# Shaping a minibinder for an archaeal ArsR family regulator

The target is an ArsR family transcriptional regulator from Archaea, possibly a single domain of it: MKVFKCLHQSNIMDMCSVEDTELEVADVEEFLKIFRLLSNPIRLKIALLIKNKERCVCELERALKIDQTLVSHHLRSFKEIDAVNERRAGKWRYYKLKDENLKKVLSII

The starting binder has 63 residues: QKTEEILDKKLMKAALKERKEFYKAIPKIAKEVGMPEEEVRAIGKMFWKMFKAKVKNVKEKRQ

Predicted complex (target, then binder):
């Protein structure tokens, strides 16, 4: 999440600006979260399965041979750092990678 | 100045810890994911390369 500063109405100069240093540090911190995410075998496999193709939870259950509760638990980790797009179709949920740094790291495979 | 250096050291310490843990786990990750260890290692190397580039960019902007 990027940090920005908003001034009150009476002070309109430099109102929703974000310092370059704060943005760059936050970017590095967010990037480190991706490394933590991928340091788990289940989550790395999820990321590889959805890096170029949208998949539903049921497909992930079958591929990983784990139940839906555990799949959802790991997907929450992706959602917490905004690393995936979620699409709902009826009762089904579909996931695809969103984070460009994550895609780039995995593009070497 | 000093706050920036403390933050940078904290980030680097965290990054080195994550790198150490990832590399330590490469055999297990490779086995469980079903991919060669060299491919898992390549992911770690790419991550580290990108991390260093981002840190360098931050330091250059402070100059």
């Amino acid at each position: 999440m990027k940090v920005f500063k908003c001034l009150h109405q009476s002070n309109i100069m430099d109102m929703c600006s974000v310092e370059d240093t704060e943005l760059e540090v936050a970017d590095v911190e967010e990037f480190l979260k991706i490394f933590r995410l991928l340091s788990n075998p289940i989550r790395l496999k999820i990321a590889l399965l959805i890096k170029n193709k949208e998949r539903c939870v049921c497909e992930l259950e079958r591929a990983l041979k784990i139940d839906q509760t555990l799949v959802s638990h790991h997907l929450r980790s992706f959602k917490e750092i905004d690393a995936v797009n979620e699409r709902r179709a009826g009762k089904w949920r579909y996931y695809k990678l969103k984070d460009e740094n994550l895609k780039k790291v995995l593009s070497i495979i | 100045q000093k706050t920036e250096e403390i933050l940078d050291k904290k980030l680097m310490k965290a990054a080195l810890k994550e790198r150490k843990e990832f590399y330590k786990a490469i055999p297990k990750i490779a086995k469980e994911v079903g991919m060669p260890e060299e491919e898992v290692r390549a992911i770690g190397k790419m991550f580290w390369k990108m991390f260093k580039a981002k840190v360098k960019n931050v330091k250059e902007k402070r100059q």

The site centers on a largely hydrophobic helical stretch of the target, including Val28, Phe31, Leu32, Phe35, Pro41 and Leu44. It is flanked by an acidic loop around Glu24 and by C-terminal residues such as Val105 and Ile109. The binder meets it with two helices joined by a loop.

All structures and binding changes here are computed predictions, not experimental observations. Each step makes substitutions in the running best binder and is compared with it.

## Step 1

What happens when helix 1 takes A25R and I29L?

Result: Predicted affinity increases, and both substitutions are carried forward. Ala25 has no steady contact, whereas arginine reaches target Ser39 and hydrogen-bonds to its backbone. Ile29 touches only target Pro41, while leucine also meets Ser39, Asn40 and Leu44. Binder Ile43 loses Leu44, but the broader grip around Pro41 probably outweighs that.

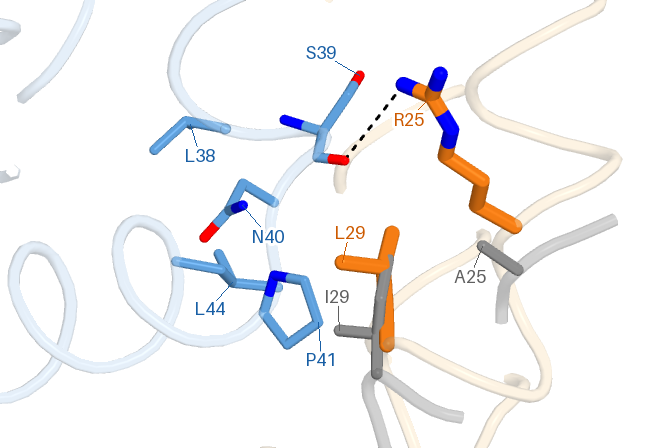
A25R and I29L near target Ser39, Asn40, Pro41 and Leu44, with old side chains gray, new ones orange and target residues blue. In every panel, a dashed line is a polar contact in that particular model; some don't hold up in repeat predictions, and the text doesn't count them.

## Step 2

How does F22Y in helix 1 fare with E39P and F51E in helix 2?

Result: Predicted affinity decreases sharply, and no reliable complex emerges. Phe22 normally rests against target Phe35 and Ser39, Glu39 against Ile109, and Phe51 against Val28, Phe31 and Leu32. A charge in that oily patch or a helix-disrupting proline could each be responsible, and the added hydroxyl cannot be judged separately.

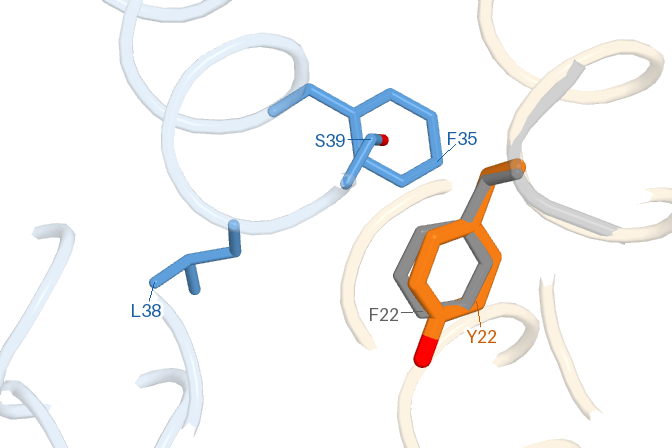
F22Y, overlaid on the earlier pose, beside target Phe35, Leu38 and Ser39.

## Step 3

What do I43H and M50F do to helix 2?

Result: There is a large decrease in predicted affinity, with the binder's placement left uncertain. Ile43 ordinarily touches target Ile109, and Met50 lies among Phe31, Asn101, Lys104 and Val105. Histidine may be too polar for the first spot, or phenylalanine too rigid for the second.

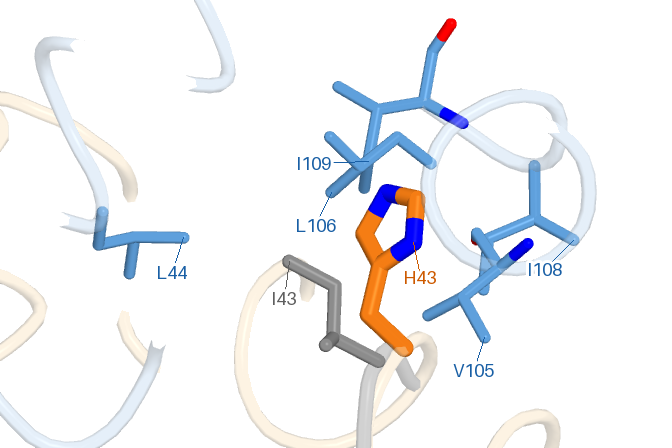
I43H, overlaid on the earlier pose, near target Leu44, Val105 and Ile109.

## Step 4

How does helix 1 respond to L11S, E18Y and K28R?

Result: Predicted affinity decreases. Serine trades Leu11's packing against target Val28 and Glu29 for a hydrogen bond to Glu29. Tyr18 keeps target Phe35 and Arg36 and adds Leu32, but cannot form Glu18's salt bridge with Arg36. Arg28 lacks Lys28's contact with target Pro41. Together, the losses seem to exceed the gains.

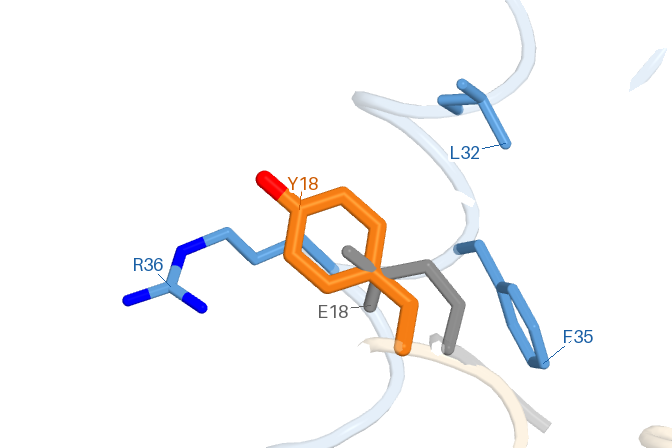
E18Y beside target Leu32, Phe35 and Arg36.

## Step 5

What follows from R25E and K28F in helix 1, plus F47A in helix 2?

Result: The model predicts a decrease in affinity. Glutamate cannot donate Arg25's hydrogen bond and loses target Ser39, while Phe28 keeps the lysine's contact with Pro41. Shrinking Phe47 to alanine retains target Phe35 and Val105 but gives up Phe31 and Ile34, probably leaving a hollow in the interface.

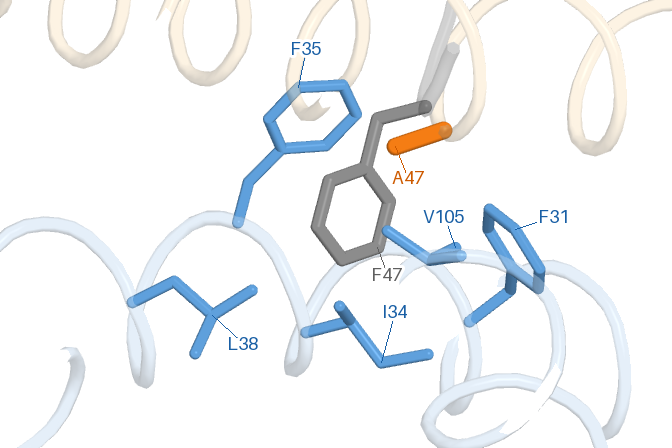
F47A among target Phe31, Ile34, Phe35 and Val105.

## Step 6

What is the effect of E39N and V58K, toward opposite ends of helix 2?

Result: Predicted affinity decreases steeply. The shorter Asn39 only grazes target Ile109, which glutamate lies against. Lys58 loses valine's contact with target Glu24 and finds no steady partner, despite the acidic surroundings. Binder Leu11, Lys28 and Lys61 also lose contacts, suggesting a looser fit overall.

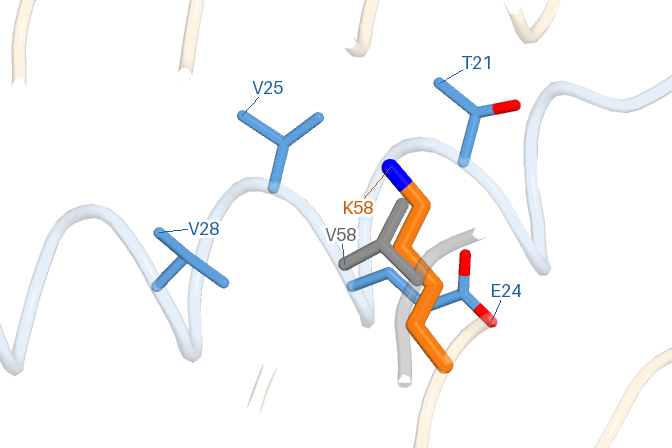
V58K near target Thr21, Glu24, Val25 and Val28.

## Step 7

What comes of E32K in helix 1 with F51H in helix 2?

Result: Affinity is predicted to decrease greatly, and the model cannot settle on a binding mode. E32K reverses a charge beside target Pro41. F51H puts a smaller, polar ring where phenylalanine covers target Val28, Phe31 and Leu32, which seems a poor match, though either substitution may contribute.

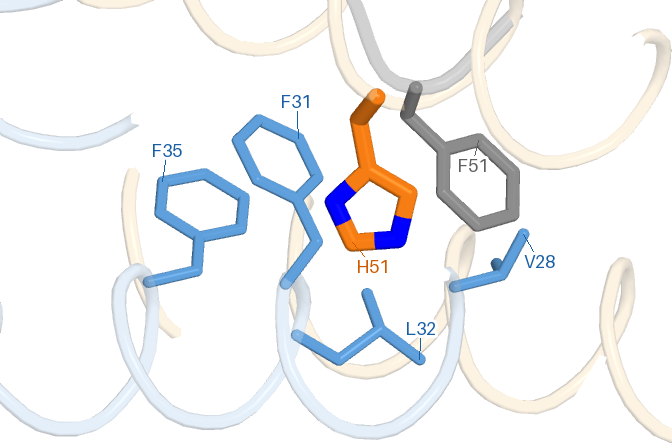
F51H, overlaid on the earlier pose, facing target Val28, Phe31 and Leu32.

## Step 8

How does L11H in helix 1 combine with M46A in helix 2?

Result: A large decrease in predicted affinity follows. His11 keeps target Val28, adds Val25 and hydrogen-bonds to Glu29. Ala46 still meets target Val105 and Ile108 but loses methionine's reach to Lys104, and binder Ala15 loses Leu32. Reduced hydrophobic burial may be the cost, although the contacts hardly explain its size.

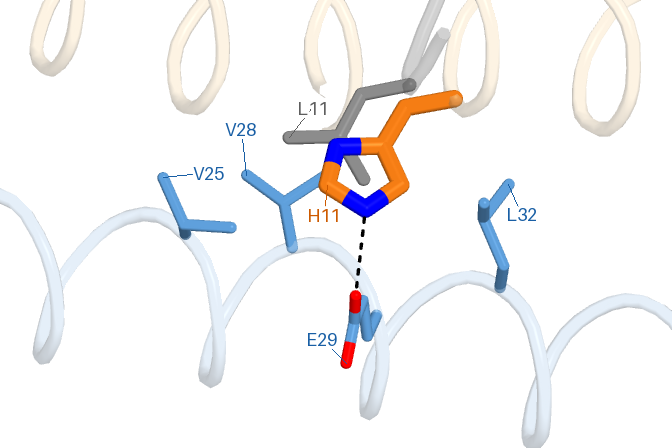
L11H near target Val25, Val28 and Glu29.

## Step 9

What happens with E18L and E32K, both in helix 1?

Result: Predicted affinity decreases markedly. Leu18 touches target Leu32 and Phe35 but loses Arg36 and the salt bridge. Lys32 keeps the glutamate's contact with target Pro41, while binder Lys28 loses its own. Removing two acidic groups may hurt near this basic part of the target.

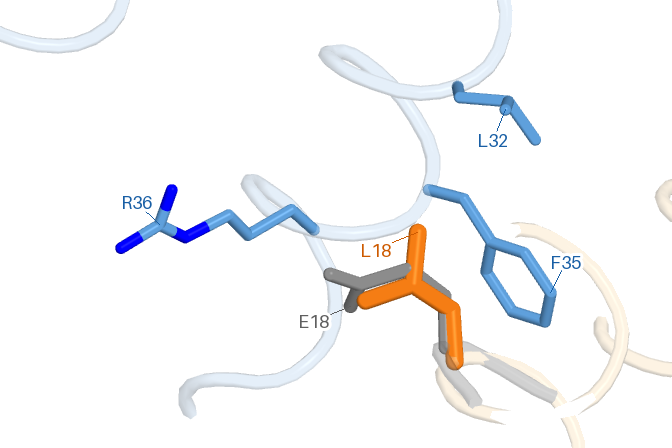
E18L beside target Leu32, Phe35 and Arg36.

## Step 10

How does helix 2 fare with F47M, K49E and K54M?

Result: Predicted affinity increases, and all three substitutions join the running best. Met47 keeps target Ile34, Phe35 and Val105 but releases Phe31. Met54 gives up lysine's salt bridge to Asp27 and hydrogen bond to Asn101, keeping Phe31 and adding Phe4, Leu23 and Val28. Position 49, previously without a steady partner, brushes target Met13 and Asp14.

Binder Phe22 and Trp48 also gain target Leu38 and Phe35, respectively. Wider hydrophobic coverage plausibly explains the increase, but no substitution is isolated.

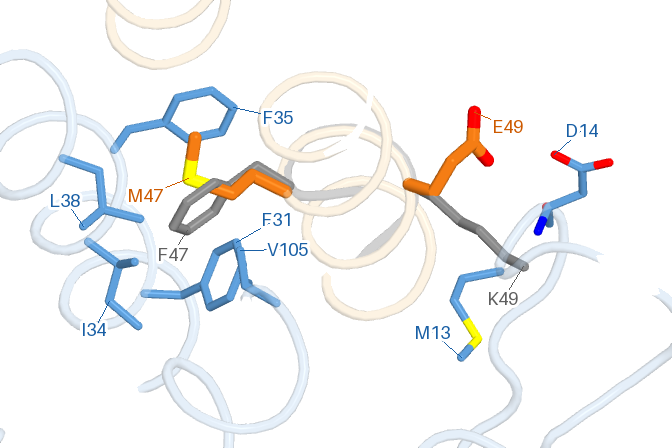
F47M and K49E, with the old binder overlaid on the new pose, near target Met13, Asp14, Ile34, Phe35 and Val105.

## Step 11

What do L11K in helix 1 and K61R near the C-terminus do?

Result: Predicted affinity decreases substantially. Lys11 keeps target Val28 and forms a salt bridge with Glu29. Arg61, however, loses Lys61's contact with Glu22 and its salt bridge to Glu24. Binder Lys28, Met54 and Asn57 shed contacts too, and the new ion pair apparently cannot compensate.

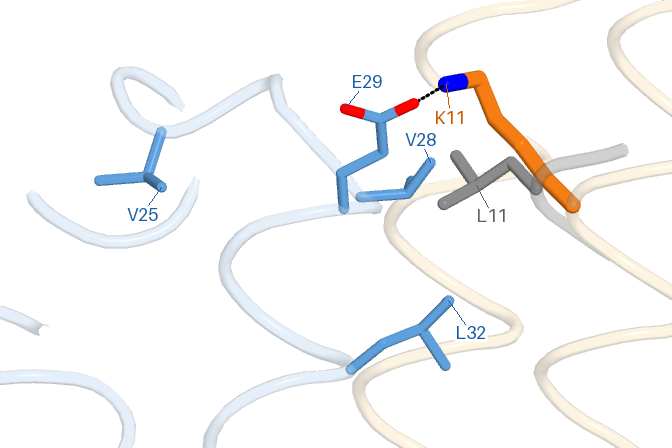
L11K beside target Val28, Glu29 and Leu32.

## Step 12

What happens when V33Y in helix 1 accompanies V58Y in helix 2?

Result: The predicted decrease in affinity is large, and no dependable pose is found. Val33 normally nestles against target Pro41, Leu44 and Lys45, and Val58 against Leu23 and Glu24. A bulky, rigid ring may be hard to accommodate at either spot.

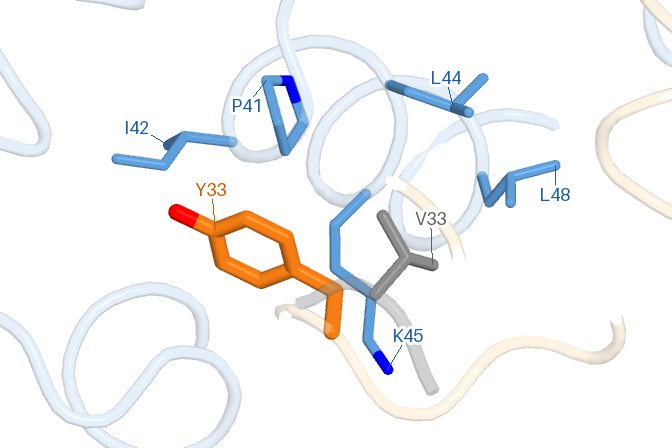
V33Y near target Pro41, Leu44, Lys45 and Leu48.

## Step 13

How does L11W in helix 1 fare with A53W and V55M in helix 2?

Result: Predicted affinity is essentially unchanged, and the running best stays. Trp11 adds target Val25 and Leu32 to leucine's Val28 and Glu29, and Met55 firms up a marginal contact with Val28. Trp53 loses alanine's contacts with target Phe4 and Cys16, while binder Ala15, Trp48 and Met54 also lose partners. Gains and losses seem to cancel.

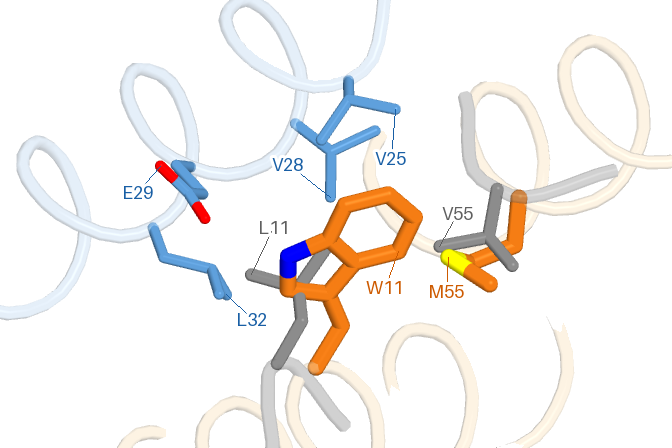
L11W and V55M near target Val25, Val28, Glu29 and Leu32.

## Step 14

What results from L29Y in helix 1 and F51L in helix 2?

Result: Affinity decreases sharply in the prediction, which offers no trustworthy complex. Tyrosine may crowd the place Leu29 fills against target Ser39, Asn40, Pro41 and Leu44. Leucine, though hydrophobic, may not reproduce Phe51's flat fit against target Val28 and Phe31.

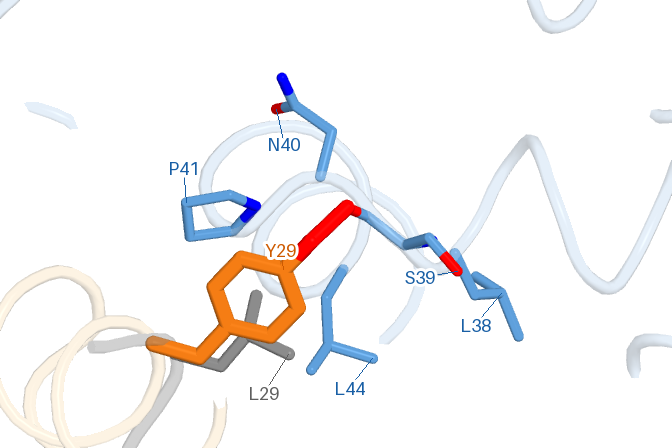
L29Y beside target Ser39, Asn40, Pro41 and Leu44.

## Step 15

What about R25K in helix 1, with G44Q and F51W in helix 2?

Result: Predicted affinity again decreases greatly, with no well-defined pose. Lysine may not reproduce Arg25's hydrogen bond to the target Ser39 backbone. Glutamine adds bulk where Gly44 skims target Phe35, and tryptophan enlarges the ring facing Val28 and Phe31. Crowding is plausible, but its source is unresolved.

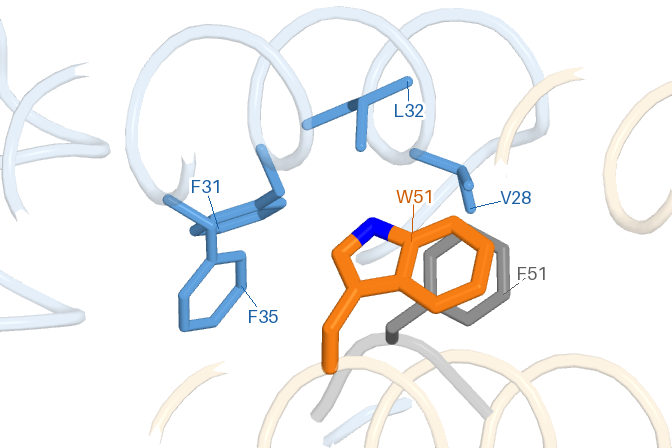
F51W facing target Val28, Phe31, Leu32 and Phe35.

## Step 16

How does the binder respond to A14R in helix 1 and M50W in helix 2?

Result: Predicted affinity decreases heavily. Arg14 meets target Leu32 more fully than alanine does. Trp50 keeps target Phe31, Asn101 and Val105 but loses Phe4 and Lys104. The binder shifts, and its Met54 and Asn57 lose their links to target Leu23. As in step 3, a ring may fit less well here than flexible methionine.

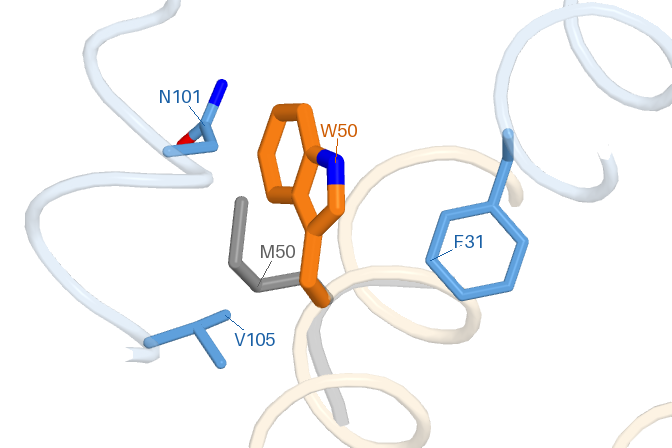
M50W, with the old binder overlaid on the new pose, near target Phe31, Asn101 and Val105.

## Step 17

What do E39S and V58F do in helix 2?

Result: A decrease in affinity is predicted. Like asparagine earlier, Ser39 scarcely reaches target Ile109. Phe58 touches the same Leu23 and Glu24 as valine, so its bulk brings no new partner. Binder Lys28 also loses target Pro41, and Met54 loses Leu23.

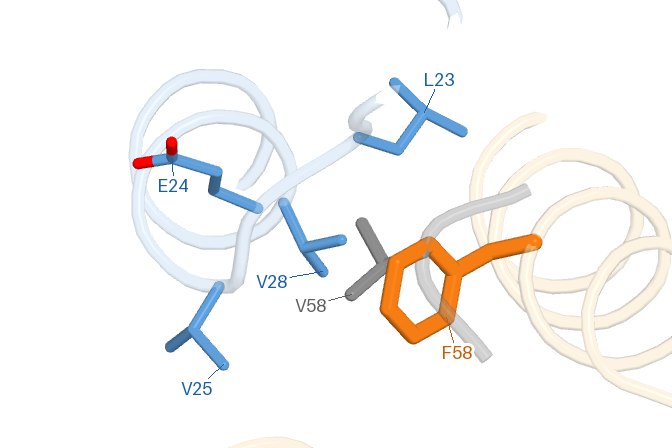
V58F beside target Leu23, Glu24, Val25 and Val28.

## Step 18

How do E39Q and V58L fare at those same positions?

Result: Predicted affinity holds about level, and neither substitution is kept. Glutamine preserves the contact with target Ile109, suggesting that this contact depends more on length than charge. Leu58 adds target Val25 and Val28. That may be offset as binder Asn57 loses its hydrogen bond to the Leu23 backbone and Lys61 its salt bridge with Glu24.

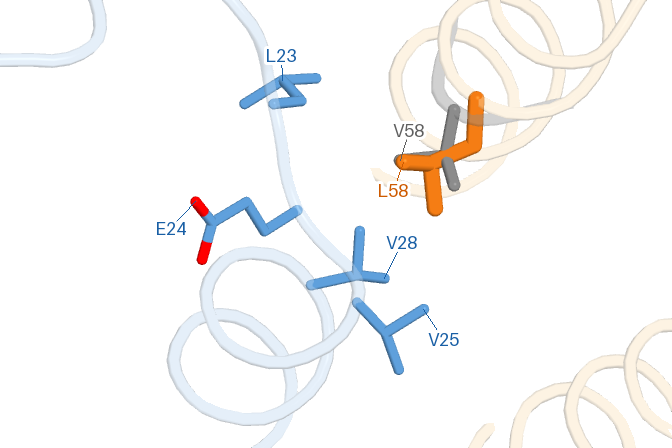
V58L beside target Leu23, Glu24, Val25 and Val28.

## Step 19

What happens with A15G in helix 1 and V58R in helix 2?

Result: Predicted affinity increases, and both substitutions are kept. Glycine retains only a trace of alanine's contact with target Leu32. Arg58 gives up valine's contact with Glu24, but lies along Leu23 and Val25 and hydrogen-bonds to the Leu23 backbone. Binder Leu11 trades target Glu29 for Val25. Arginine's reach and hydrogen bonding may matter more than its charge, since lysine finds no partner in step 6, though A15G could also contribute.

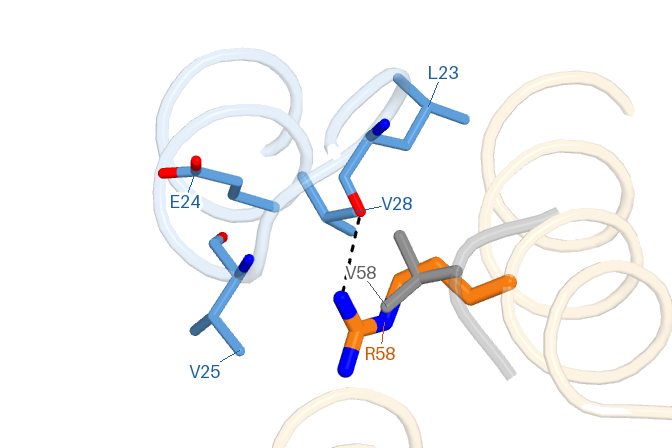
V58R beside target Leu23, Glu24, Val25 and Val28.

## The overall best design

The design from step 19 carries A15G, A25R, I29L, F47M, K49E, K54M and V58R. Its predicted affinity is far higher than the starting binder's, and its interface is modelled with confidence.

Its sequence is: QKTEEILDKKLMKAGLKERKEFYKRIPKLAKEVGMPEEEVRAIGKMMWEMFKAMVKNRKEKRQ

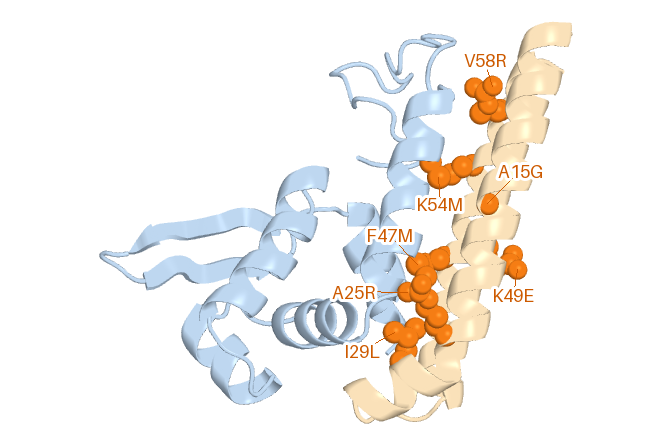
The final complex, with the target pale blue, the binder pale orange and side chains that differ from the start as orange spheres.

## What this target wants from a binder

Because substitutions come in groups, these preferences are inferences. The predictions favor a hydrophobic face on binder helix 2, with flexible methionines at 46, 47, 50 and 54 spread over target Leu23, Phe31, Ile34, Phe35 and Val105. Phe51 sits against target Val28, Phe31 and Leu32, and every variant replacing it lacks a reliable pose. Ile43 and a long side chain at 39 cover target Ile109.

On helix 1, they favor Phe22 against target Phe35, aliphatic Leu29 and Val33 around Pro41 and Leu44, and a hydrophobic residue at 11 over Val25 and Val28. The favored polar anchors are Glu18, paired with target Arg36, and arginines at 25 and 58, bonded to the backbones of target Ser39 and Leu23.

The predictions disfavor designs with aromatic rings at 29, 33, 50 or 58, alanine at 46 or 47, short side chains at 39, polar residues at 11 or 43, or lysine at 32. They also caution against treating lysine and arginine as interchangeable.